The target is an aspartyl protease from Candidatus Bathyarchaeota archaeon.

Target sequence: MGHIWVNVKLLNPKTGGEIETKALIDTGATYTVVPVEIARKLGLENLGFVDVKTASGSERLWESEVRIRMFDRERSSPILVSEKIDVLLIGVVTLEILRLKVDPTTGIVEELPLLLYTVYIRG

Starting minibinder sequence: DHPRVYRYEFDGRTFTILMDDDGNIEVLTPVEDEAEARAVIRDFYRDYLRARGYDVDDDEIEIERVPQ

Co-folded model of the target and the binder:
Amino acid sequence: MGHIWVNVKLLNPKTGGEIETKALIDTGATYTVVPVEIARKLGLENLGFVDVKTASGSERLWESEVRIRMFDRERSSPILVSEKIDVLLIGVVTLEILRLKVDPTTGIVEELPLLLYTVYIRG
Amino acid sequence: DHPRVYRYEFDGRTFTILMDDDGNIEVLTPVEDEAEARAVIRDFYRDYLRARGYDVDDDEIEIERVPQ
């Protein structure tokens, strides 16, 4: 099974915008990719650009950040915005930020515990 | 004040690391045990500081587990 669909909420606290949508979990993608129409409706800020290779050539995606809620967890995640998709794609970085692990063989989603540290320099 | 995401190569693996400006840090990629988490954090933080011009040694880096 290669297709895992999930209901997610995207939130922009700066604008108060919220959108609920179905998303495809794509364990082969590093970063979450958001359709441009959704990003515009939420008022997401363009934080820069990256060029990526696709099957149809190259595509210029802009970078942004959005709060993503799924599986009763919610955190801000870096994302890329694309003009060429109609479906929200959830990448590995977003899953890890939410402490979720997806078994690519079974599609089972597991929740991981929070492992938090403080790091500093001893004077 | 929001933590930043870093992708760090350690021991042949890529780890997603979340760290804020106050030194609160998480290794988000699953680890085998706490020793691996601490090793990744130490190596990452040393490289992070050295890349920014700070001359630090491993024994100067303190790592404290935050109680859950």

All structures and binding outcomes here are computed, and none has been measured in an experiment.

The first step combines Glu26Trp and Glu62Arg. The binder's Glu26 forms a salt bridge with target Arg75 and lies against Leu114 and Leu116, while its Glu62 pairs with target Arg122 and packs against Tyr120. For these edits, the model expects binding to fall sharply. The variant cannot be placed reliably on the target, and the starting sequence remains the working design. Removing both salt bridges and setting one arginine beside another is a plausible cause.

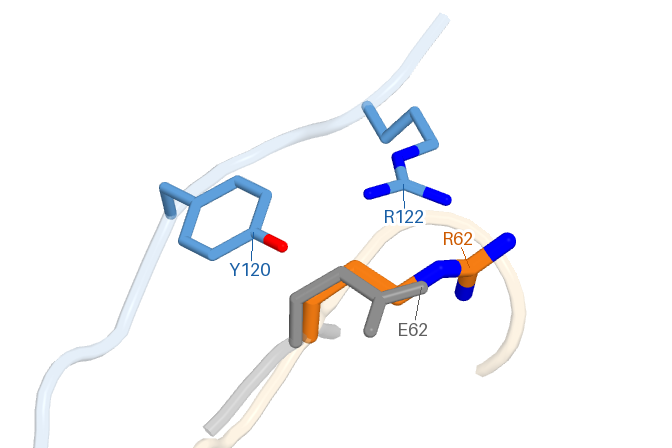
Glu62Arg beside target Tyr120 and Arg122, with the old side chain in gray, the new one in orange and target residues in blue. The close-ups each come from a single predicted structure, whose polar contacts are dashed; the text follows the consensus of the predictions, so the two can differ.

Glu26Ile, alone, replaces the acid that faces target Arg75 from the binder's third strand. It is predicted to impair binding severely, and again no dependable complex emerges. Isoleucine might suit the nearby target leucines but cannot pair with arginine, so the charge appears to matter more than added hydrophobic surface.

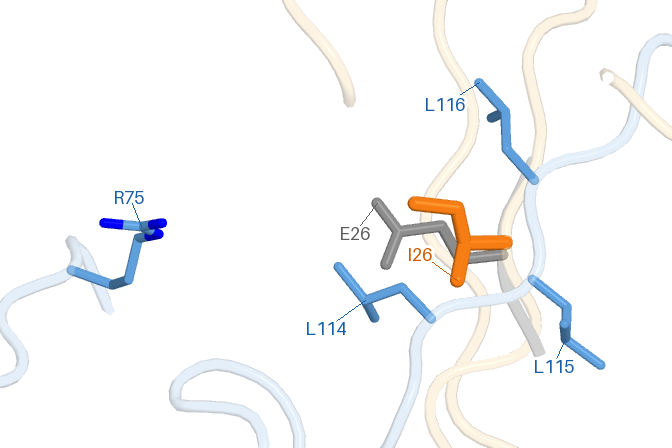
Glu26Ile with target Arg75, Leu114, Leu115 and Leu116.

His2Asn and Tyr48Trp change an N-terminal loop residue and a helix residue, neither in steady contact with the target. Predicted binding with the pair improves, and this becomes the working design. The new side chains make no steady contact either. Elsewhere, binder Val27 gains a backbone hydrogen bond with target Leu115, and binder Glu34 eases away from target Tyr117. The effect may be indirect, and it cannot be assigned to either edit.

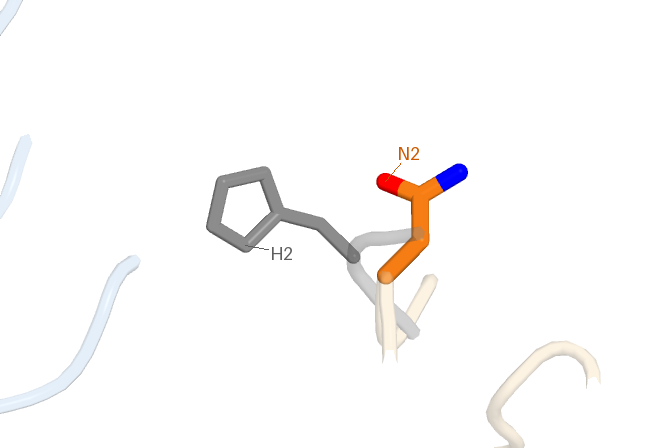
His2Asn, with no target residue near enough to be drawn.

Leu18Thr alters a residue in the binder's second strand that only grazes target Arg75. Against the working design, the variant loses heavily on predicted affinity. Thr18 has no steady target contact. So small a change at the interface hardly explains the result, and the leucine may instead support the binder's own packing.

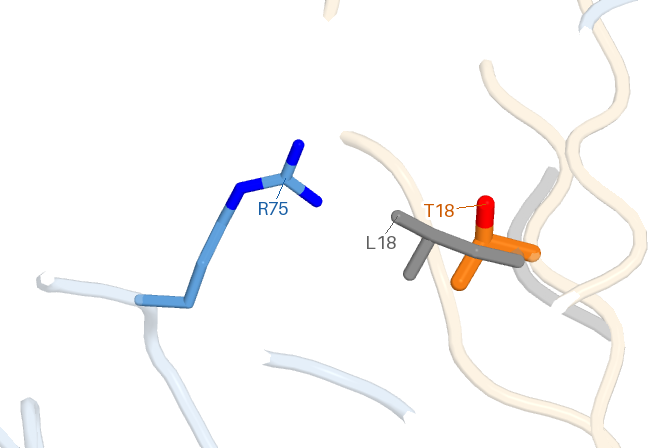
Leu18Thr near target Arg75.

Asn24Tyr enlarges a third-strand residue that lightly touches target Tyr117 and Thr118. With this edit, modelled binding weakens. The new ring does pack against target Leu116 and Thr118, but its bulk may interfere with the close pairing of binder and target strands.

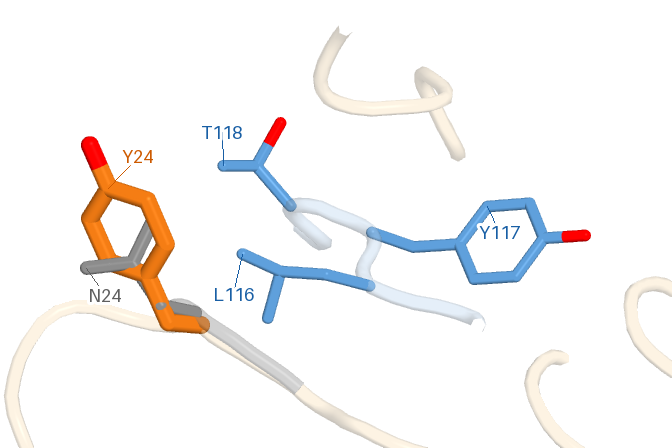
Asn24Tyr with target Leu116, Tyr117 and Thr118.

Ile25Arg comes with Glu62Asp. Binder Ile25 hydrogen-bonds through its backbone to target Tyr117 and packs against Val119, and binder Glu62 holds the salt bridge to target Arg122. For this pair, the model expects binding to fall steeply. Both new residues keep the old contacts, but binder Gly23 loses its backbone bond with target Val119. The likelier culprit is Arg25, which brings a charge into a hydrophobic spot, though the step does not separate the edits.

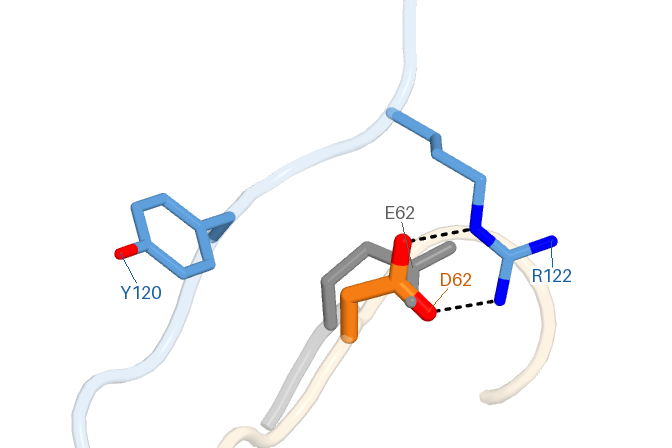
Glu62Asp with target Tyr120 and Arg122.

Glu34Val and Glu62Arg remove two binder acids, one on the helix brushing target Tyr117, the other paired with target Arg122. Together they are expected to impair binding. Val34 remains marginal, while Arg62 keeps the backbone bond and packing with target Tyr120 but puts like charges side by side. Binder Val27, Pro30 and Arg38 also lose contacts. Repulsion from Arg122 is a reasonable explanation, although Val34 may contribute.

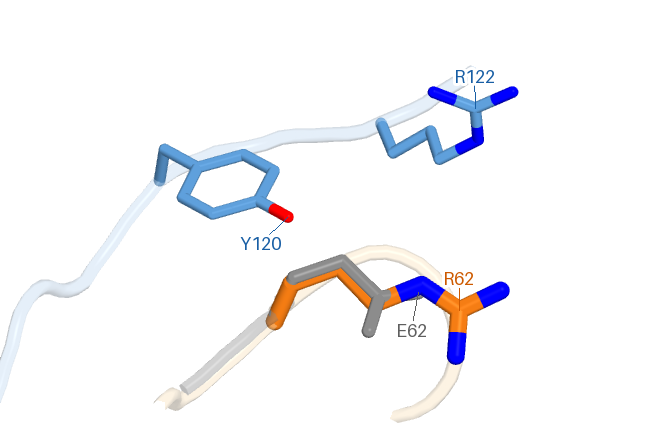
Glu62Arg with target Tyr120 and Arg122.

Val31Leu lengthens a binder loop residue that rests on target Leu115. Binding with this edit is predicted to worsen greatly. Leu31 still meets Leu115, but the backbone bond between that target residue and binder Val27 disappears. The longer side chain may push the end of the strand pairing apart.

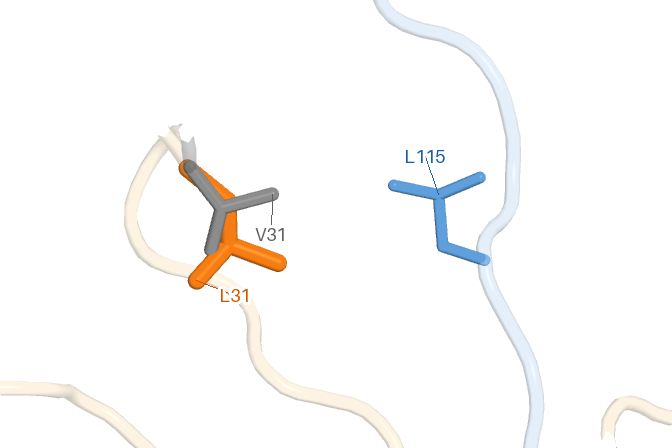
Val31Leu against target Leu115.

Val27Ala and Pro30Val act in the same region, where binder Val27 bonds to the backbone of target Leu115 and binder Pro30 lies on target Leu112. Against the working design, this variant loses on computed affinity. Ala27 keeps the bond and packs against target Leu115 and Tyr117, and Val30 reaches target Pro113 as well as Leu112. Binder Glu34 engages target Tyr117, but Ala37 and Arg38 release it, and binder Glu26 leaves target Leu114. The changes may shift the helix into a less favorable position.

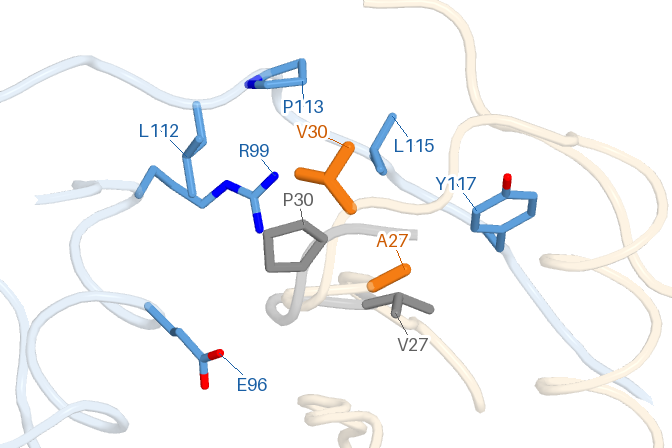
Val27Ala and Pro30Val with target Glu96, Arg99, Leu112, Pro113, Leu115 and Tyr117.

Ile25Leu and Glu34Val change the strand residue packed on target Val119 and the helix residue at the edge of target Tyr117. With these edits, predicted binding weakens drastically. Both positions keep their contacts, yet hydrogen bonds vanish between binder Gly23 and target Val119 and between binder Gln68 and target Leu114. Val34 appeared earlier in a milder loss, which casts suspicion on Leu25. Both replacements of Ile25 coincide with loss of the Gly23 bond, suggesting that isoleucine's β-branched shape helps hold this strand in place.

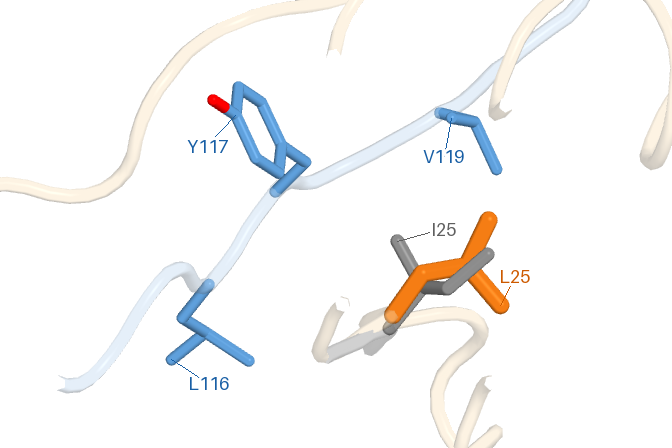
Ile25Leu with target Leu116, Tyr117 and Val119.

Gly23Leu is paired with Glu34Ile. Binder Gly23 offers only its backbone bond to target Val119, and Glu34 just skims target Tyr117. For these edits, the model expects binding to fall. Leu23 keeps the bond and adds packing on Val119, and Ile34 stays peripheral. Binder Arg38 loses its contact with Tyr117, and binder Gln68 its hydrogen bond to target Leu114. Leucine may be too bulky here, or the loss of Glu34 may be responsible.

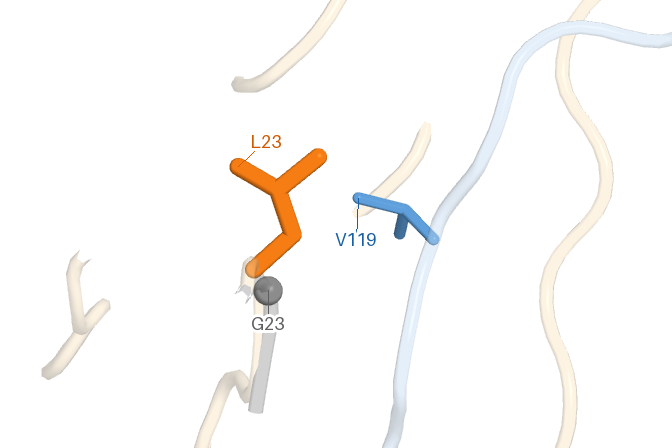
Gly23Leu beside target Val119.

Leu28Ala trims a binder loop residue that packs against Glu96 and Ile97 of a target helix. It is predicted to improve binding, and it joins the working design. Ala28 still touches Glu96 and makes a backbone hydrogen bond to target Arg99. Binder Leu18 now reaches target Ile97, although the bond from binder Val27 to target Leu115 is lost. The smaller side chain seems to let the binder settle closer to the helix.

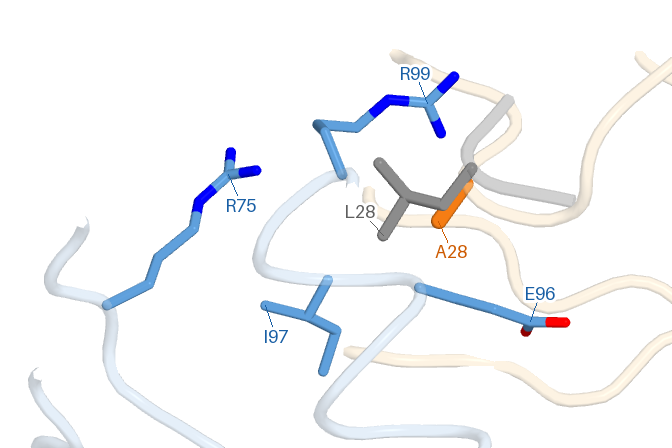
Leu28Ala with target Arg75, Glu96, Ile97 and Arg99.

Asn2His and Ala28Leu restore two starting residues. Binder Asn2 by now lightly touches target Glu65 and Ser76, while Ala28 contacts target Glu96 and Arg99. Modelled binding with the reversions worsens considerably. His2 has no steady contact, and Leu28 returns to target Ile97. The Val27 backbone bond comes back, but binder Val5 and Leu18 lose Ile97, and binder Thr29 stops packing on Glu96. This supports the idea that Leu28 holds its neighbors off the helix, and the size of the drop hints that Asn2 also helps.

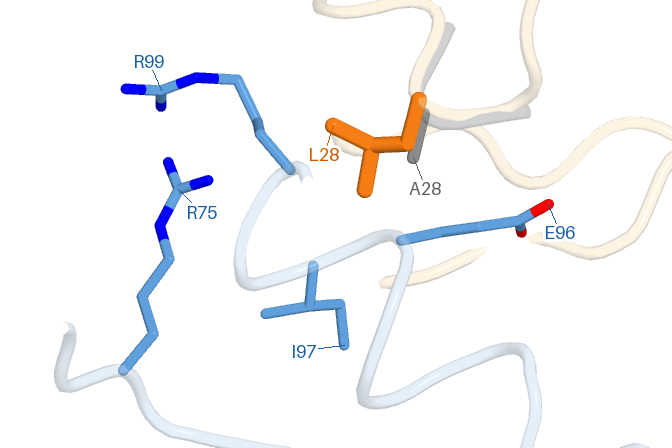
Ala28Leu with target Arg75, Glu96, Ile97 and Arg99.

Tyr45Phe removes the hydroxyl from a binder helix residue lying on target Val119. Against the working design, the variant roughly ties on predicted affinity and is not kept. Phe45 packs against target Val119 and Tyr120, while binder Ala28 loses its bond to target Arg99. The ring appears to provide what this position needs.

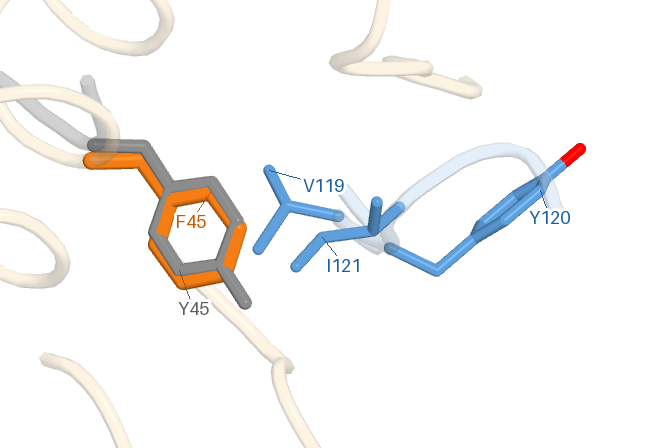
Tyr45Phe with target Val119, Tyr120 and Ile121.

Gly23Ala and Ile41Val add a methyl group at the binder residue bonded to target Val119 and remove one from a helix residue packed on target Tyr117. With these edits, computed binding improves, and both enter the working design. Each position keeps its contact. Binder Asn24 gains a hydrogen bond to target Thr118, and binder Val27 and Val31 engage target Leu115. Binder Glu26 leaves target Leu116, and the bond between Ala28 and Arg99 drops out, so that bond seems dispensable. The pair may seat the target strand more snugly, but neither edit can be credited alone.

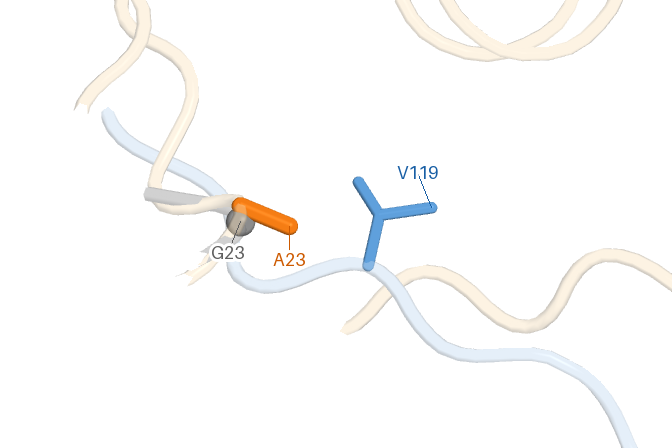
Gly23Ala beside target Val119.

Arg38Trp and Gln68Phe introduce two aromatic rings. Binder Arg38 packs against target Tyr117, and the terminal Gln68 both touches target Leu114 and hydrogen-bonds to its backbone. For this pair, the model expects binding to fall. Both rings retain the packing, but Phe68 lacks the hydrogen bond, and binder Glu34 comes off Tyr117. The lost bond, crowding around the tyrosine, or both could account for the decline.

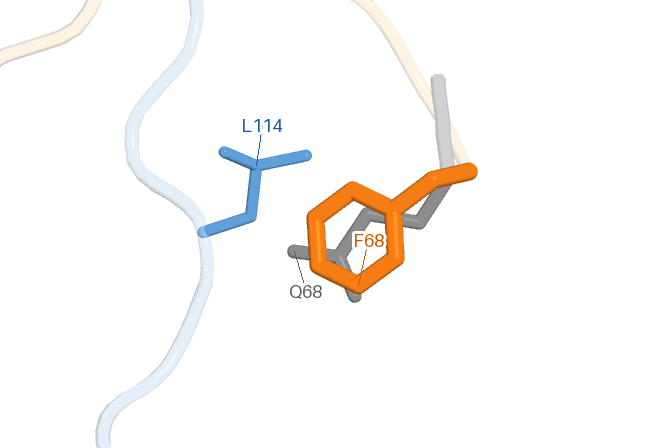
Gln68Phe against target Leu114.

Leu49Gln and Glu62Asp alter the binder's helix contact with target Ile121 and its salt bridge to target Arg122. They are expected to make little difference to binding, and the working design stays unchanged. Gln49 has no steady contact, but binder Tyr45 reaches Ile121, perhaps compensating. Asp62 preserves the salt bridge and the contacts with target Tyr120. Its tolerance here strengthens the case that Arg25 caused the earlier large loss.

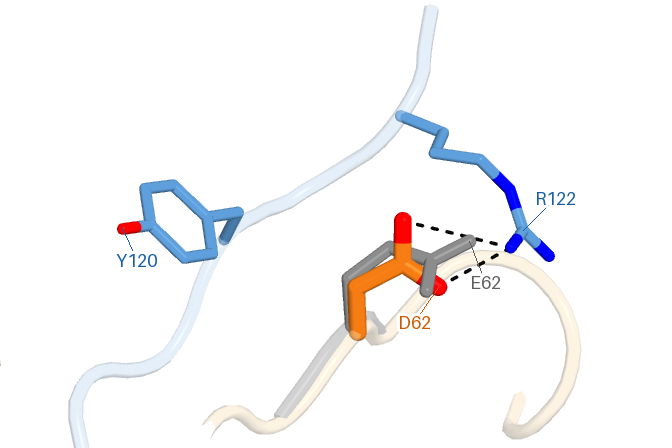
Glu62Asp with target Tyr120 and Arg122.

Pro30Lys and Val56Leu edit two binder loops, where Pro30 lies on target Glu96 and Leu112 and Val56 grazes target Ile121. Predicted binding with these edits holds about level, and neither is adopted. Lys30 keeps Leu112, meets target Lys101 and forms a salt bridge with target Glu110. Leu56 packs on Ile121 as binder Leu49 lets go. One leucine seems merely to replace another, and the new salt bridge may be offset by the nearby target lysine.

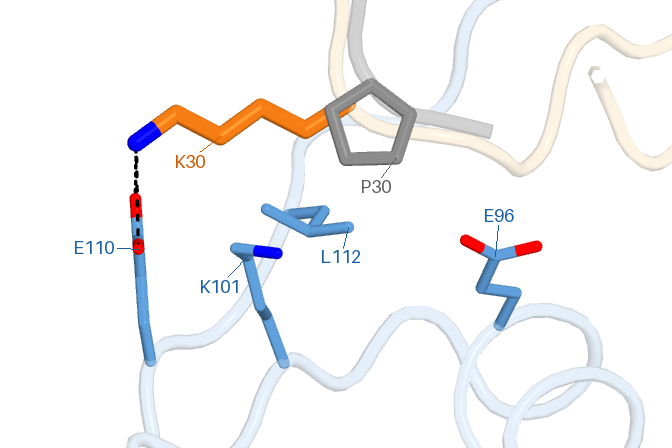
Pro30Lys with target Glu96, Lys101, Glu110 and Leu112.

Leu49Ile and Val56Ile change the binder residues that respectively pack against and brush target Ile121. Against the working design, the variant is about even on modelled affinity and is not carried forward. Ile49 loses steady contact and Ile56 remains marginal, while binder Ala23 gains packing on target Val119. The area around Ile121 appears fairly indifferent to the exact side chains.

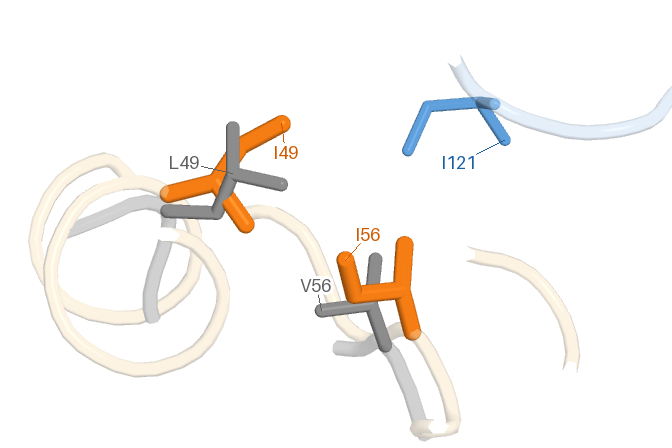
Leu49Ile and Val56Ile near target Ile121.

The best design overall carries His2Asn, Gly23Ala, Leu28Ala, Ile41Val and Tyr48Trp. It is predicted to bind far better than the starting sequence, with a confidently modelled interface.

Final sequence: DNPRVYRYEFDGRTFTILMDDDANIEVATPVEDEAEARAVVRDFYRDWLRARGYDVDDDEIEIERVPQ

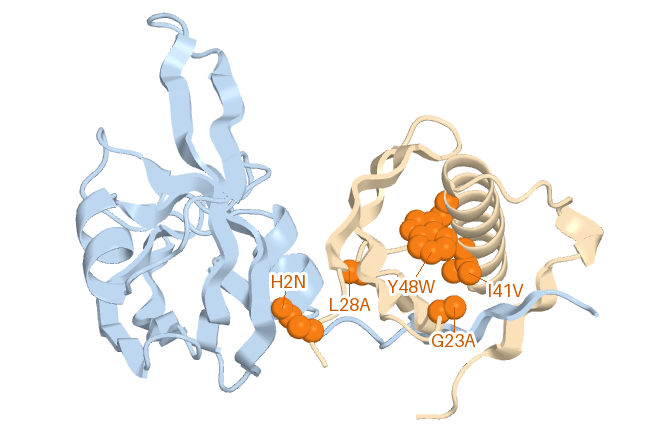
The final complex, with the target in pale blue, the binder in pale orange and side chains that differ from the start as orange spheres.

The predictions favor a binder that grips the target's C-terminal segment, Leu115 to Arg122, with backbone hydrogen bonds from two strands: binder positions 23, 25 and 27 in one, and the even positions from 60 to 66 along the other. The binder's helix covers target Tyr117 and Val119, with Val41 on the former and tyrosine or phenylalanine at 45 on the latter. Close fit seems to count for more than bulk. The favored binder residues are Ile25, Val31, a small Ala23 in combination with Val41, and Asn24 bonded to target Thr118.

On the target helix, the predictions prefer alanine at binder position 28, which appears to give Leu18 access to target Ile97, while binder Arg7, Thr16 and Thr29 supply polar partners for target Glu96. They also favor acids opposite the target's arginines, with Glu26 facing Arg75 and glutamate or aspartate at 62 facing Arg122. At the binder's ends, Asn2 and Gln68 hydrogen-bond to target Ser76 and Leu114. Binder positions 49 and 56 look forgiving.

The changes to avoid, on these predictions, are removing the acid at 26, threonine at 18 and larger side chains at 24, 28 or 31. Replacing Ile25 or Glu34, reversing the charge at 62, and placing leucine at 23 or aromatics at 38 and 68 also look unfavorable, though these were only tested in pairs.